Designing a minibinder against UPF0235 protein E6G27_06585

Let us begin with an arginine. It sits on a strand of our target, UPF0235 protein E6G27_06585 from Actinomycetota, and holds a positive charge beside loops rich in glycine, alanine and proline. Facing it is a 70-residue minibinder with two helices joined by a loop.

Here is the target: MVEDLFEIQPPATGSDGEEAIVLRVHVQPGAGRTAVSGRYGDALKVRVAAPPEGGRANAASRAFLAELMGVKQAQVELTSGESSRSKRFRITGVEPDDARRILDGAVAEATGGGRPGGPPGRPRGAH

And here is the starting design: MSEDEWEDLLAFVGYLLFKEYRDNGELPEGIDAANNKDYGAFIRQNRAEIEYLAEKDFDYYMEEYERAYQ

Computed backbone of the complex, before any changes:
């Protein structure tokens, strides 16, 4: 059974609070292109084409998630993990069922490319 | 080593190479150090050198990687 990659955060009681998802993300430095690379447990694994310097990787992650979900960057907020690879982003403006479909599709595309884990023994036999 | 672990190492080596070029004022024309898309382009343009360094000096870069993230 595959766990959801996010929690649903319902609107605040008695107010105009906005429903949100809180997406768990495992951010890795990328070797070229920002993209979903699969799952890391209950988190979305994303390789990010930005140096691992302070807010640069966070900014690239935020921009990527906004594009992935079809929302504006203002609707994506880093809520935990500013200095950690394990991050949480609160995203508004996307229905949870739609978010699930988008995320499942992105994970499937990343792993359905035909070689999870890739060829064994790459480093010493790479040339 | 898994492909995922290898890509992690390459990303780290690429970052070190980027820092070396940036700190010495040697970034290619068209690469703005502060621009994330340009960082990605730098890594892609130098992929062969990054792989060469990681293979040639594997133990060194693995020790540096572990020190940085362990």
């Amino acid at each position: 059974m595959v766990e959801d990659l996010f929690e649903i955060q319902p609107p605040a009681t008695g107010s105009d609070g906005e429903e949100a998802i809180v997406l768990r993300v495992h951010v890795q430095p990328g070797a070229g292109r920002t993209a979903v690379s699969g799952r890391y447990g209950d988190a979305l694994k994303v390789r990010v084409a930005a140096p691992p310097e302070g807010g640069r990787a966070n900014a690239a992650s935020r921009a990527f998630l906004a594009e992935l979900m079809g929302v504006k960057q203002a609707q994506v907020e880093l809520t935990s993990g500013e200095s950690s690879r394990s991050k949480r982003f609160r995203i508004t403006g996307v229905e949870p069922d739609d978010a699930r479909r988008i995320l499942d599709g992105a994970v499937a595309e990343a792993t359905g490319g035909g070689r999870p884990g890739g060829p064994p023994g790459r480093p010493r036999g790479a040339h | 080593m898994s492909e995922d672990e290898w890509e992690d190492l390459l990303a780290f080596v690429g970052y070190l190479l980027f820092k070396e070029y940036r700190d010495n004022g040697e970034l290619p024309e068209g690469i703005d150090a502060a621009n994330n898309k340009d960082y990605g382009a730098f890594i892609r343009q130098n992929r062969a050198e990054i792989e060469y360094l990681a293979e040639k000096d594997f133990d060194y870069y693995m020790e540096e990687y572990e020190r940085a993230y362990q």

The arginine is target R47, and it forms salt bridges with D4 and D8 on the binder's first helix. The binder's loop reaches target R56, while its second helix lies against the target loops around A31 and P51. Every structure and binding effect we discuss is predicted by computation, and none is measured in a laboratory.

Each variant is built from the best design so far, which I call the reference, and is compared with it. Replacements are always in the binder.

1. We start with A11F+Y69E. In the first helix, A11 rests against target P29 and G30, and at the end of the second, Y69 lies on target R85. Should this pair be adopted, the target is predicted to be held more weakly, so we leave it. The variant has no reliable bound arrangement to inspect. Phenylalanine may crowd the target loop, or glutamate may be a poor substitute for the tyrosine ring.

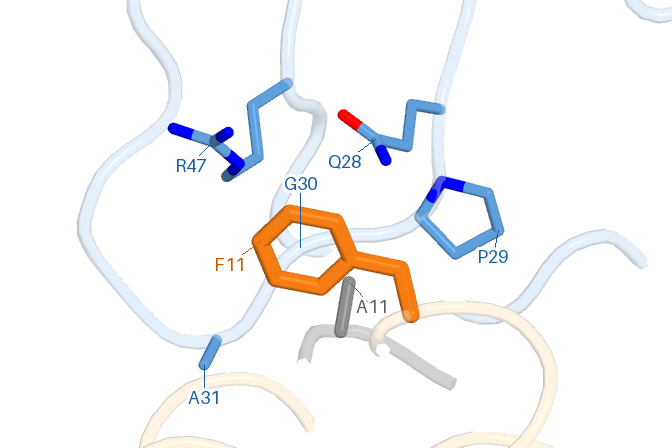
A11F is shown near target Q28, P29, G30, A31 and R47, with the old side chain gray, the new one orange and target residues blue. Dashes in these pictures mark polar contacts in a single prediction; the text counts only contacts that most of the models share.

2. E29K reverses a charge in the binder's loop, at a position with no lasting contact with the target. It appears to have essentially no effect on predicted binding, and the reference stays. The lysine finds no partner either, which probably explains why both charges are tolerated.

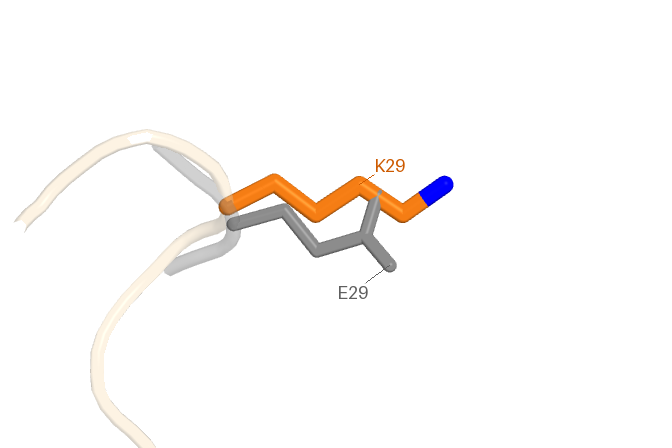
E29K is shown, with no target residue near enough to draw.

3. Now take D8Q+R44N. D8 hydrogen-bonds to target Q28 and pairs with target R47, while R44, in the second helix, leans on target G32. Of the two, reference and variant, neither is predicted to bind clearly better, so we keep the reference. N44 loses touch with the target, and D4 loses its backbone hydrogen bond to target R47. However, Q8 settles against target P29 and hydrogen-bonds to target R85, which may offset those losses and its own missing salt bridge.

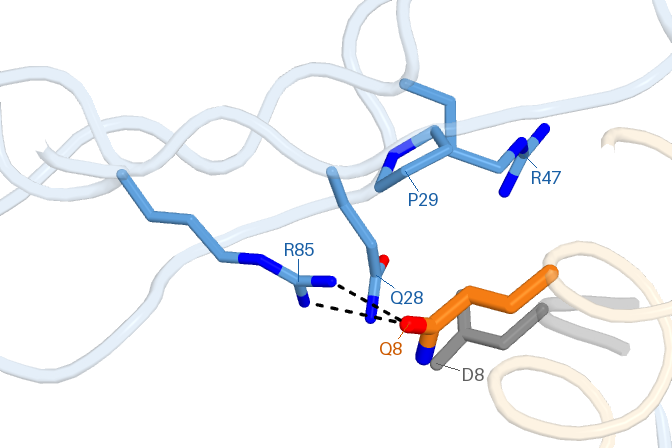
D8Q is shown with target Q28, P29, R47 and R85.

4. In E3M+N36Y+I43M, we replace a first-helix salt bridge partner of target R115, an asparagine that hydrogen-bonds to target R56, and a second-helix isoleucine touching target A31. For the modelled complex, this is an affinity-reducing change, and we drop it. The binder cannot be placed with confidence. A bulky tyrosine may be unable to reproduce the asparagine's hydrogen bonds, though either methionine could contribute.

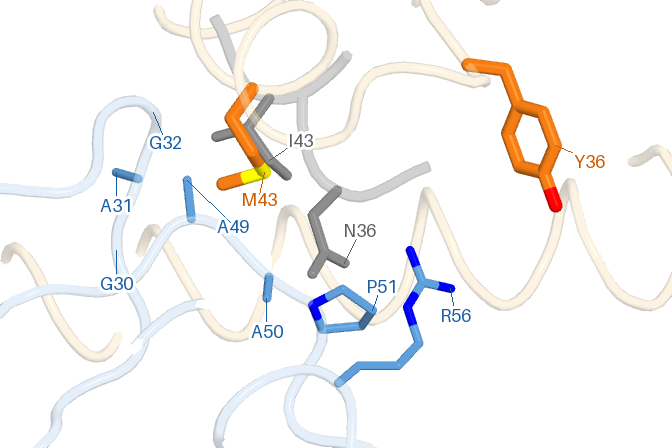
N36Y+I43M is laid onto the earlier design's pose, near target A31, G32, A50 and R56.

5. Consider D8N+Y39D+F58V. D8 engages target Q28 and R47. In the second helix, Y39 covers target A49, A50 and P51, and F58 has no regular target partner. If these replacements go ahead, the reference is expected to be by far the better binder. No trustworthy complex emerges. Since an amide at position 8 is tolerated in variant 3, I suspect Y39D, which puts a small charged group on a nonpolar patch, but nothing isolates it.

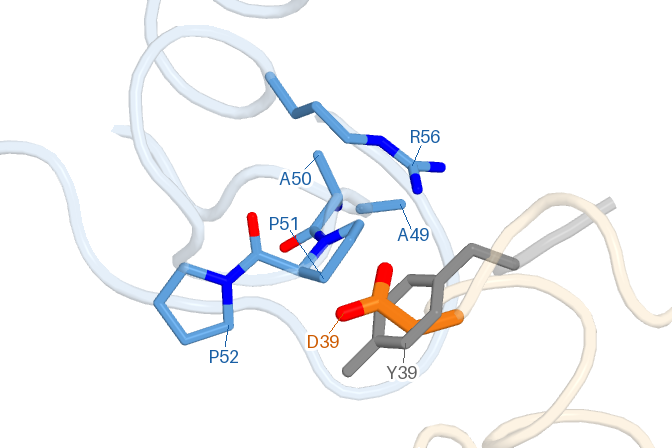
Y39D is overlaid on the earlier design's pose, beside target A49, A50, P51, P52 and R56.

6. W6E+N36Q changes a first-helix tryptophan resting on target P123 and the asparagine bonded to target R56. Should it be adopted, the target is predicted to be held far more weakly, so we set it aside. The bound geometry is uncertain. Glutamine keeps the amide but may carry it too far for the same hydrogen bonds, and losing the tryptophan could cost nonpolar packing.

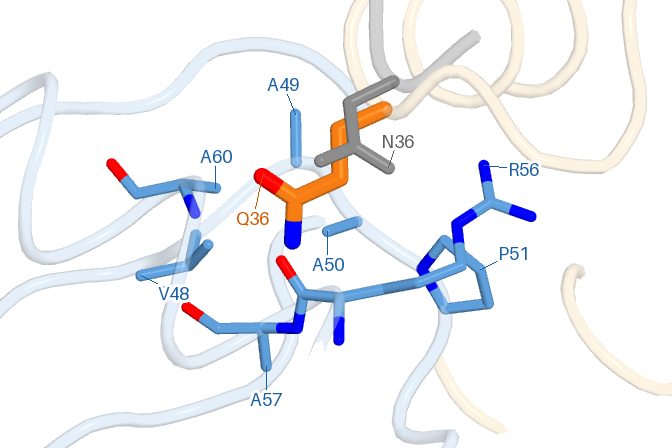
N36Q is placed on the earlier design's pose, near target A49, A50, P51 and R56.

7. With D4E+D8G+R44A, we alter the aspartate paired with target K45 and R47, the aspartate meeting target Q28 and R47, and the arginine against target G32. The combination appears to impair predicted binding severely, and it is not kept. We have no dependable view of its contacts. Glutamate's extra length may misplace the charge, while glycine removes a neighbouring acid and tends to loosen a helix.

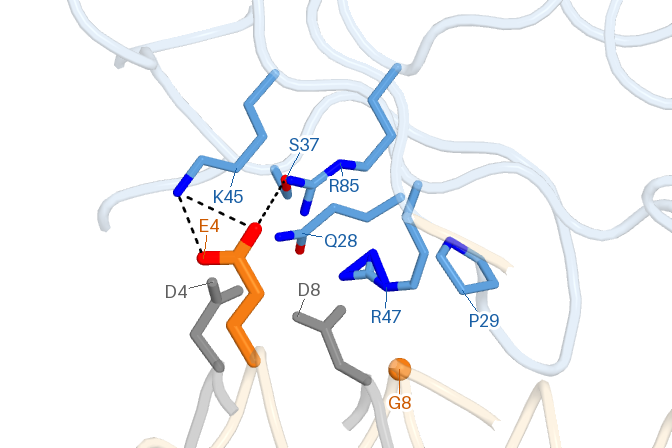
D4E+D8G is shown with target Q28, K45, R47 and nearby residues.

8. L9F+A34E+Y61L spans the first helix, the loop and the second helix. L9 and Y61 make no consistent target contact, and A34 only grazes target R56. Of the two designs, the better predicted binder is the variant, which becomes our reference. E34 now forms a salt bridge with target R56, while F9 and L61 remain off the interface. Elsewhere, D8 gains a salt bridge to target K45, Y39 shifts from target A49 to G30, A11 leaves target P29, and N36 loses its bond to the backbone of target R56. The new charge pair at E34 is the likeliest explanation, although the other replacements may adjust how the helices sit.

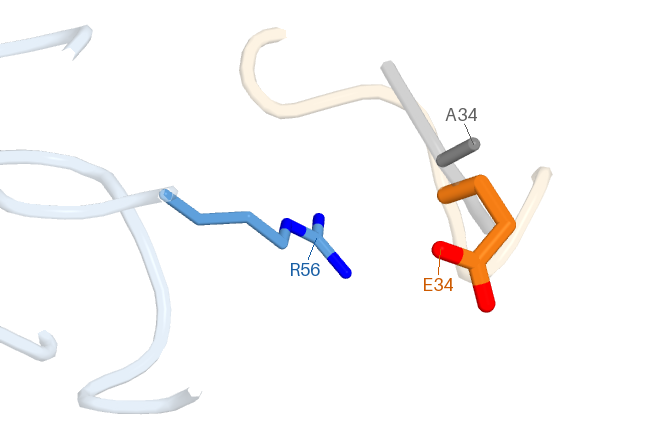
A34E is shown with target R56.

9. D4V acts alone on the aspartate that pairs with target K45 and R47 and makes a backbone hydrogen bond to the latter. In the computed complex, this is a strongly affinity-reducing change, so D4 stays. No convincing docking is found. Valine cannot form salt bridges, and the natural inference is that this basic patch needs a carboxylate opposite it.

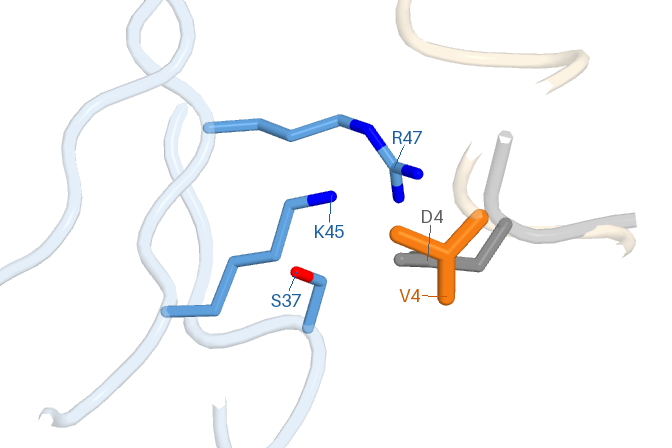
D4V is laid onto the earlier design's pose, near target S37, K45 and R47.

10. In A11D+D57Y, the alanine currently touches target G30, and D57, in the second helix, has no stable target contact. If the pair goes ahead, the reference is predicted to be outperformed, so we carry both replacements forward. D11 fits against target Q28, G30 and A31 and forms a salt bridge with target R47, while Y57 stays out of contact. Aspartate seems short enough to fit beside the loop while still reaching the arginine, though its effect is not separated from that of Y57.

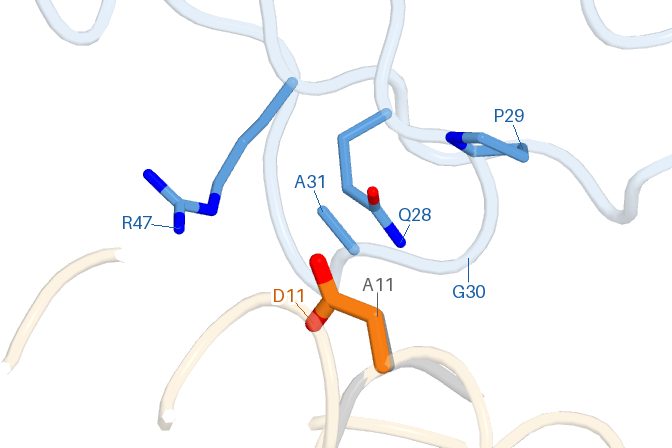
A11D is shown among target Q28, P29, G30, A31 and R47.

11. M1Q+D11S replaces that same aspartate, along with the opening methionine, which brushes target G121 and R122. Should it be adopted, we expect the target to be held more weakly, and the reference stands. Q1 has no lasting contact, and S11 touches only target G30. E7 now rests on target R47, but D8 loses a backbone hydrogen bond to target Q28. The lost salt bridge at position 11 probably matters, suggesting that a small polar side chain is not enough.

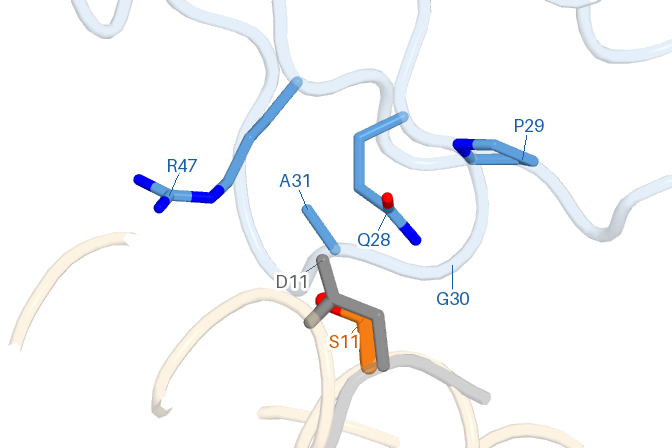
D11S is shown among target Q28, P29, G30, A31 and R47.

12. E7H changes a first-helix glutamate that only skims target R47. It appears to impair modelled binding greatly, so E7 is retained. The variant has no well-defined placement, and so faint an original contact does not explain so large a loss. Perhaps the glutamate contributes through longer-range attraction to the basic patch.

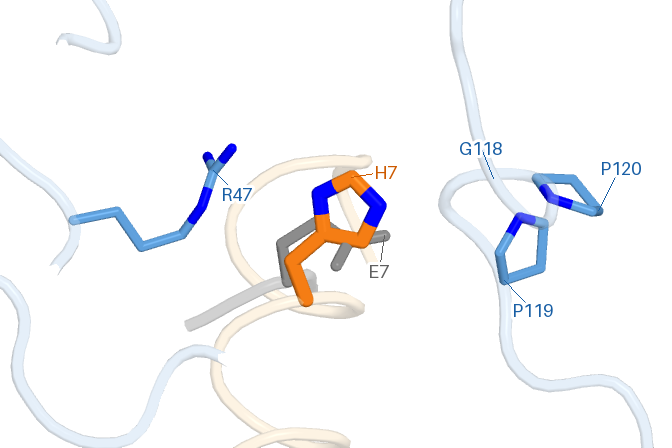
E7H is shown with target R47, G118, P119 and P120.

13. Now consider D11K+Y69E. D11 sits against the target loop and pairs with target R47, and Y69 lies on target R85. Of the two designs, the reference is predicted to be much the better binder, and we keep it. The variant's contacts cannot be read reliably. A long, positive lysine would plausibly be repelled by target R47, but Y69E, as in variant 1, may share the responsibility.

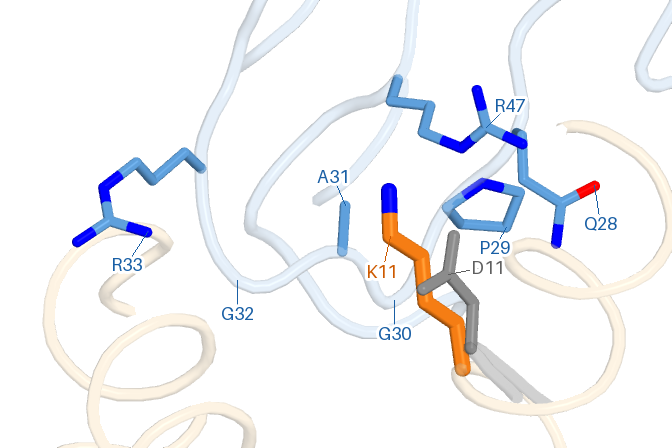
D11K is overlaid on the earlier design's pose, near target Q28, G30, A31 and R47.

14. D32S+A41E removes an acid from the binder's loop and adds one to its second helix, both at positions without steady target partners. For the predicted complex, this is an affinity-reducing change, and it is not carried forward. Neither new residue engages the target, yet the salt bridge from E34 to target R56 disappears. The effect may therefore be indirect, through the shape of the binder's loop.

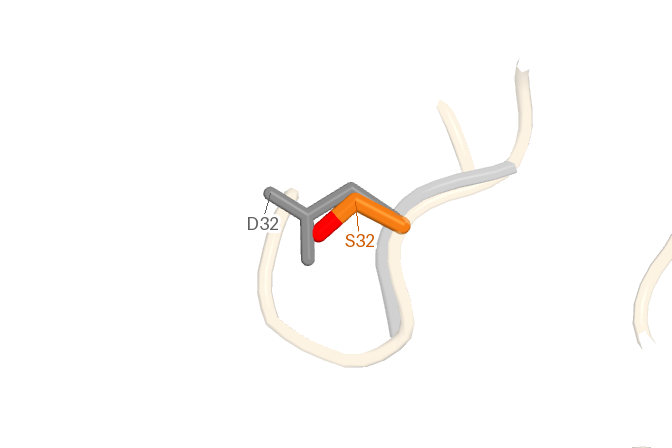
D32S is shown, with no target residue within drawing range.

15. A68F puts an aromatic ring near the end of the second helix, where alanine makes no sustained target contact. If it goes ahead, the reference is predicted to be outperformed by a wide margin, so this variant takes its place. F68 lies against target P52, and binder Y65 gains a hydrogen bond to target R85. Here a single replacement earns the credit. Aromatic faces pack well on proline rings, and this contact may also steady the end of the helix.

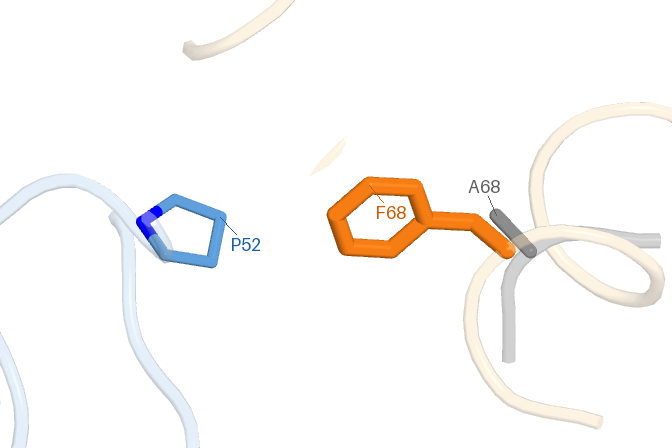
A68F is shown with target P52.

16. In E26L+N35D+N36P, loop residue E26 has no regular target contact, and N35 lightly touches target R56. N36, at the start of the second helix, rests on target A50 and hydrogen-bonds to target R56. Should these be adopted, the target is predicted to be held more weakly, so the reference remains. D35 still only grazes target R56, and P36 makes just glancing contact with target A49 and R56. Proline lacks the side-chain amide, so the missing hydrogen bond is a plausible cause.

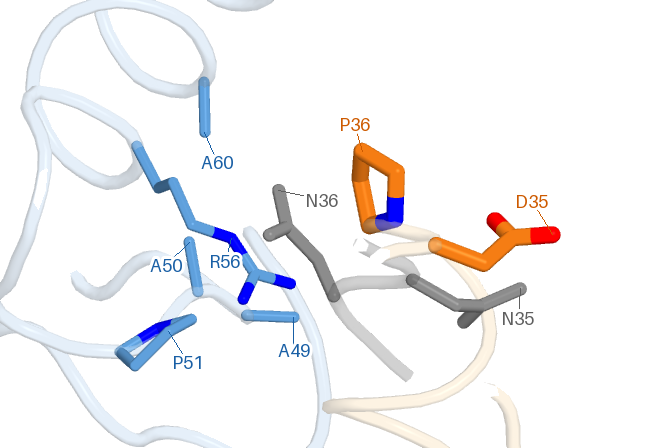
N35D+N36P is shown with target A49, A50, P51, R56 and A60.

17. E34D+G40R shortens the acid paired with target R56 and enlarges a second-helix glycine that just meets target A31, G32 and A49. The pair appears to impair computed binding severely, and we leave it out. No bound arrangement is dependable. Aspartate may fall short of target R56, or arginine may find no room where the helix approaches the target loops.

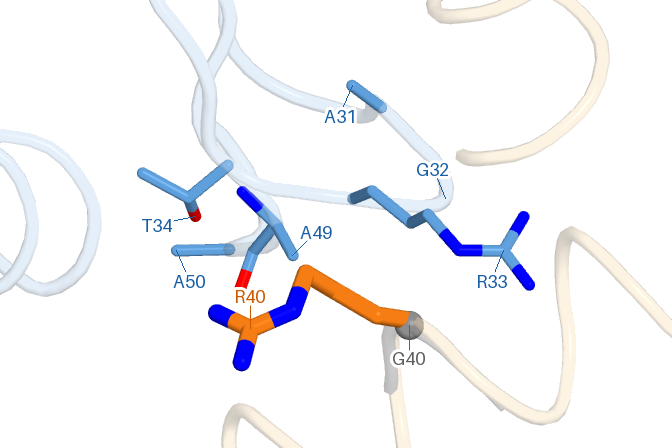
G40R is laid onto the earlier design's pose, near target A31, G32, R33 and A49.

The best design overall is therefore variant 15, which carries L9F+A11D+A34E+D57Y+Y61L+A68F. It is predicted to bind far better than the starting design, and its interface is modelled with confidence.

Here is its sequence: MSEDEWEDFLDFVGYLLFKEYRDNGELPEGIDAENNKDYGAFIRQNRAEIEYLAEKYFDYLMEEYERFYQ

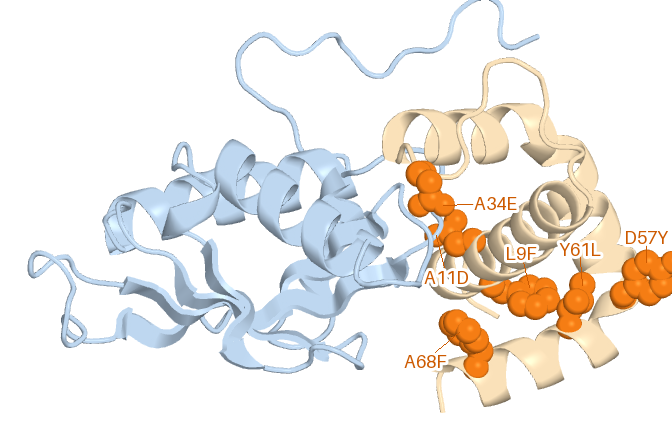
The whole final complex is shown with the target pale blue, the binder pale orange and side chains that differ from the start as orange spheres.

So what does this target want? The predictions favor an acidic face on the first helix, with D4, D8 and D11 gathered around target R47 and E7 nearby. Single replacements support D4 and E7 most directly, whereas position 8 can accept glutamine, at least alongside R44N. At target R56, they favor a glutamate at binder position 34 and an asparagine at 36.

Against the target's proline-rich loop, the predictions favor aromatic rings: Y15 on target P51 and P52, Y39 on target A50 and P51, and F68 on target P52. Binder Y65 and Y69 meet target R85, and R22 pairs with target E53, although their individual contributions are untested.

What the predictions disfavor is giving up the acid at position 4 or 7. With less certainty, because those replacements come in combinations, they also argue against a bulky or positive residue at 11, a shorter acid at 34, replacing N36, losing the ring at 39 and crowding G40.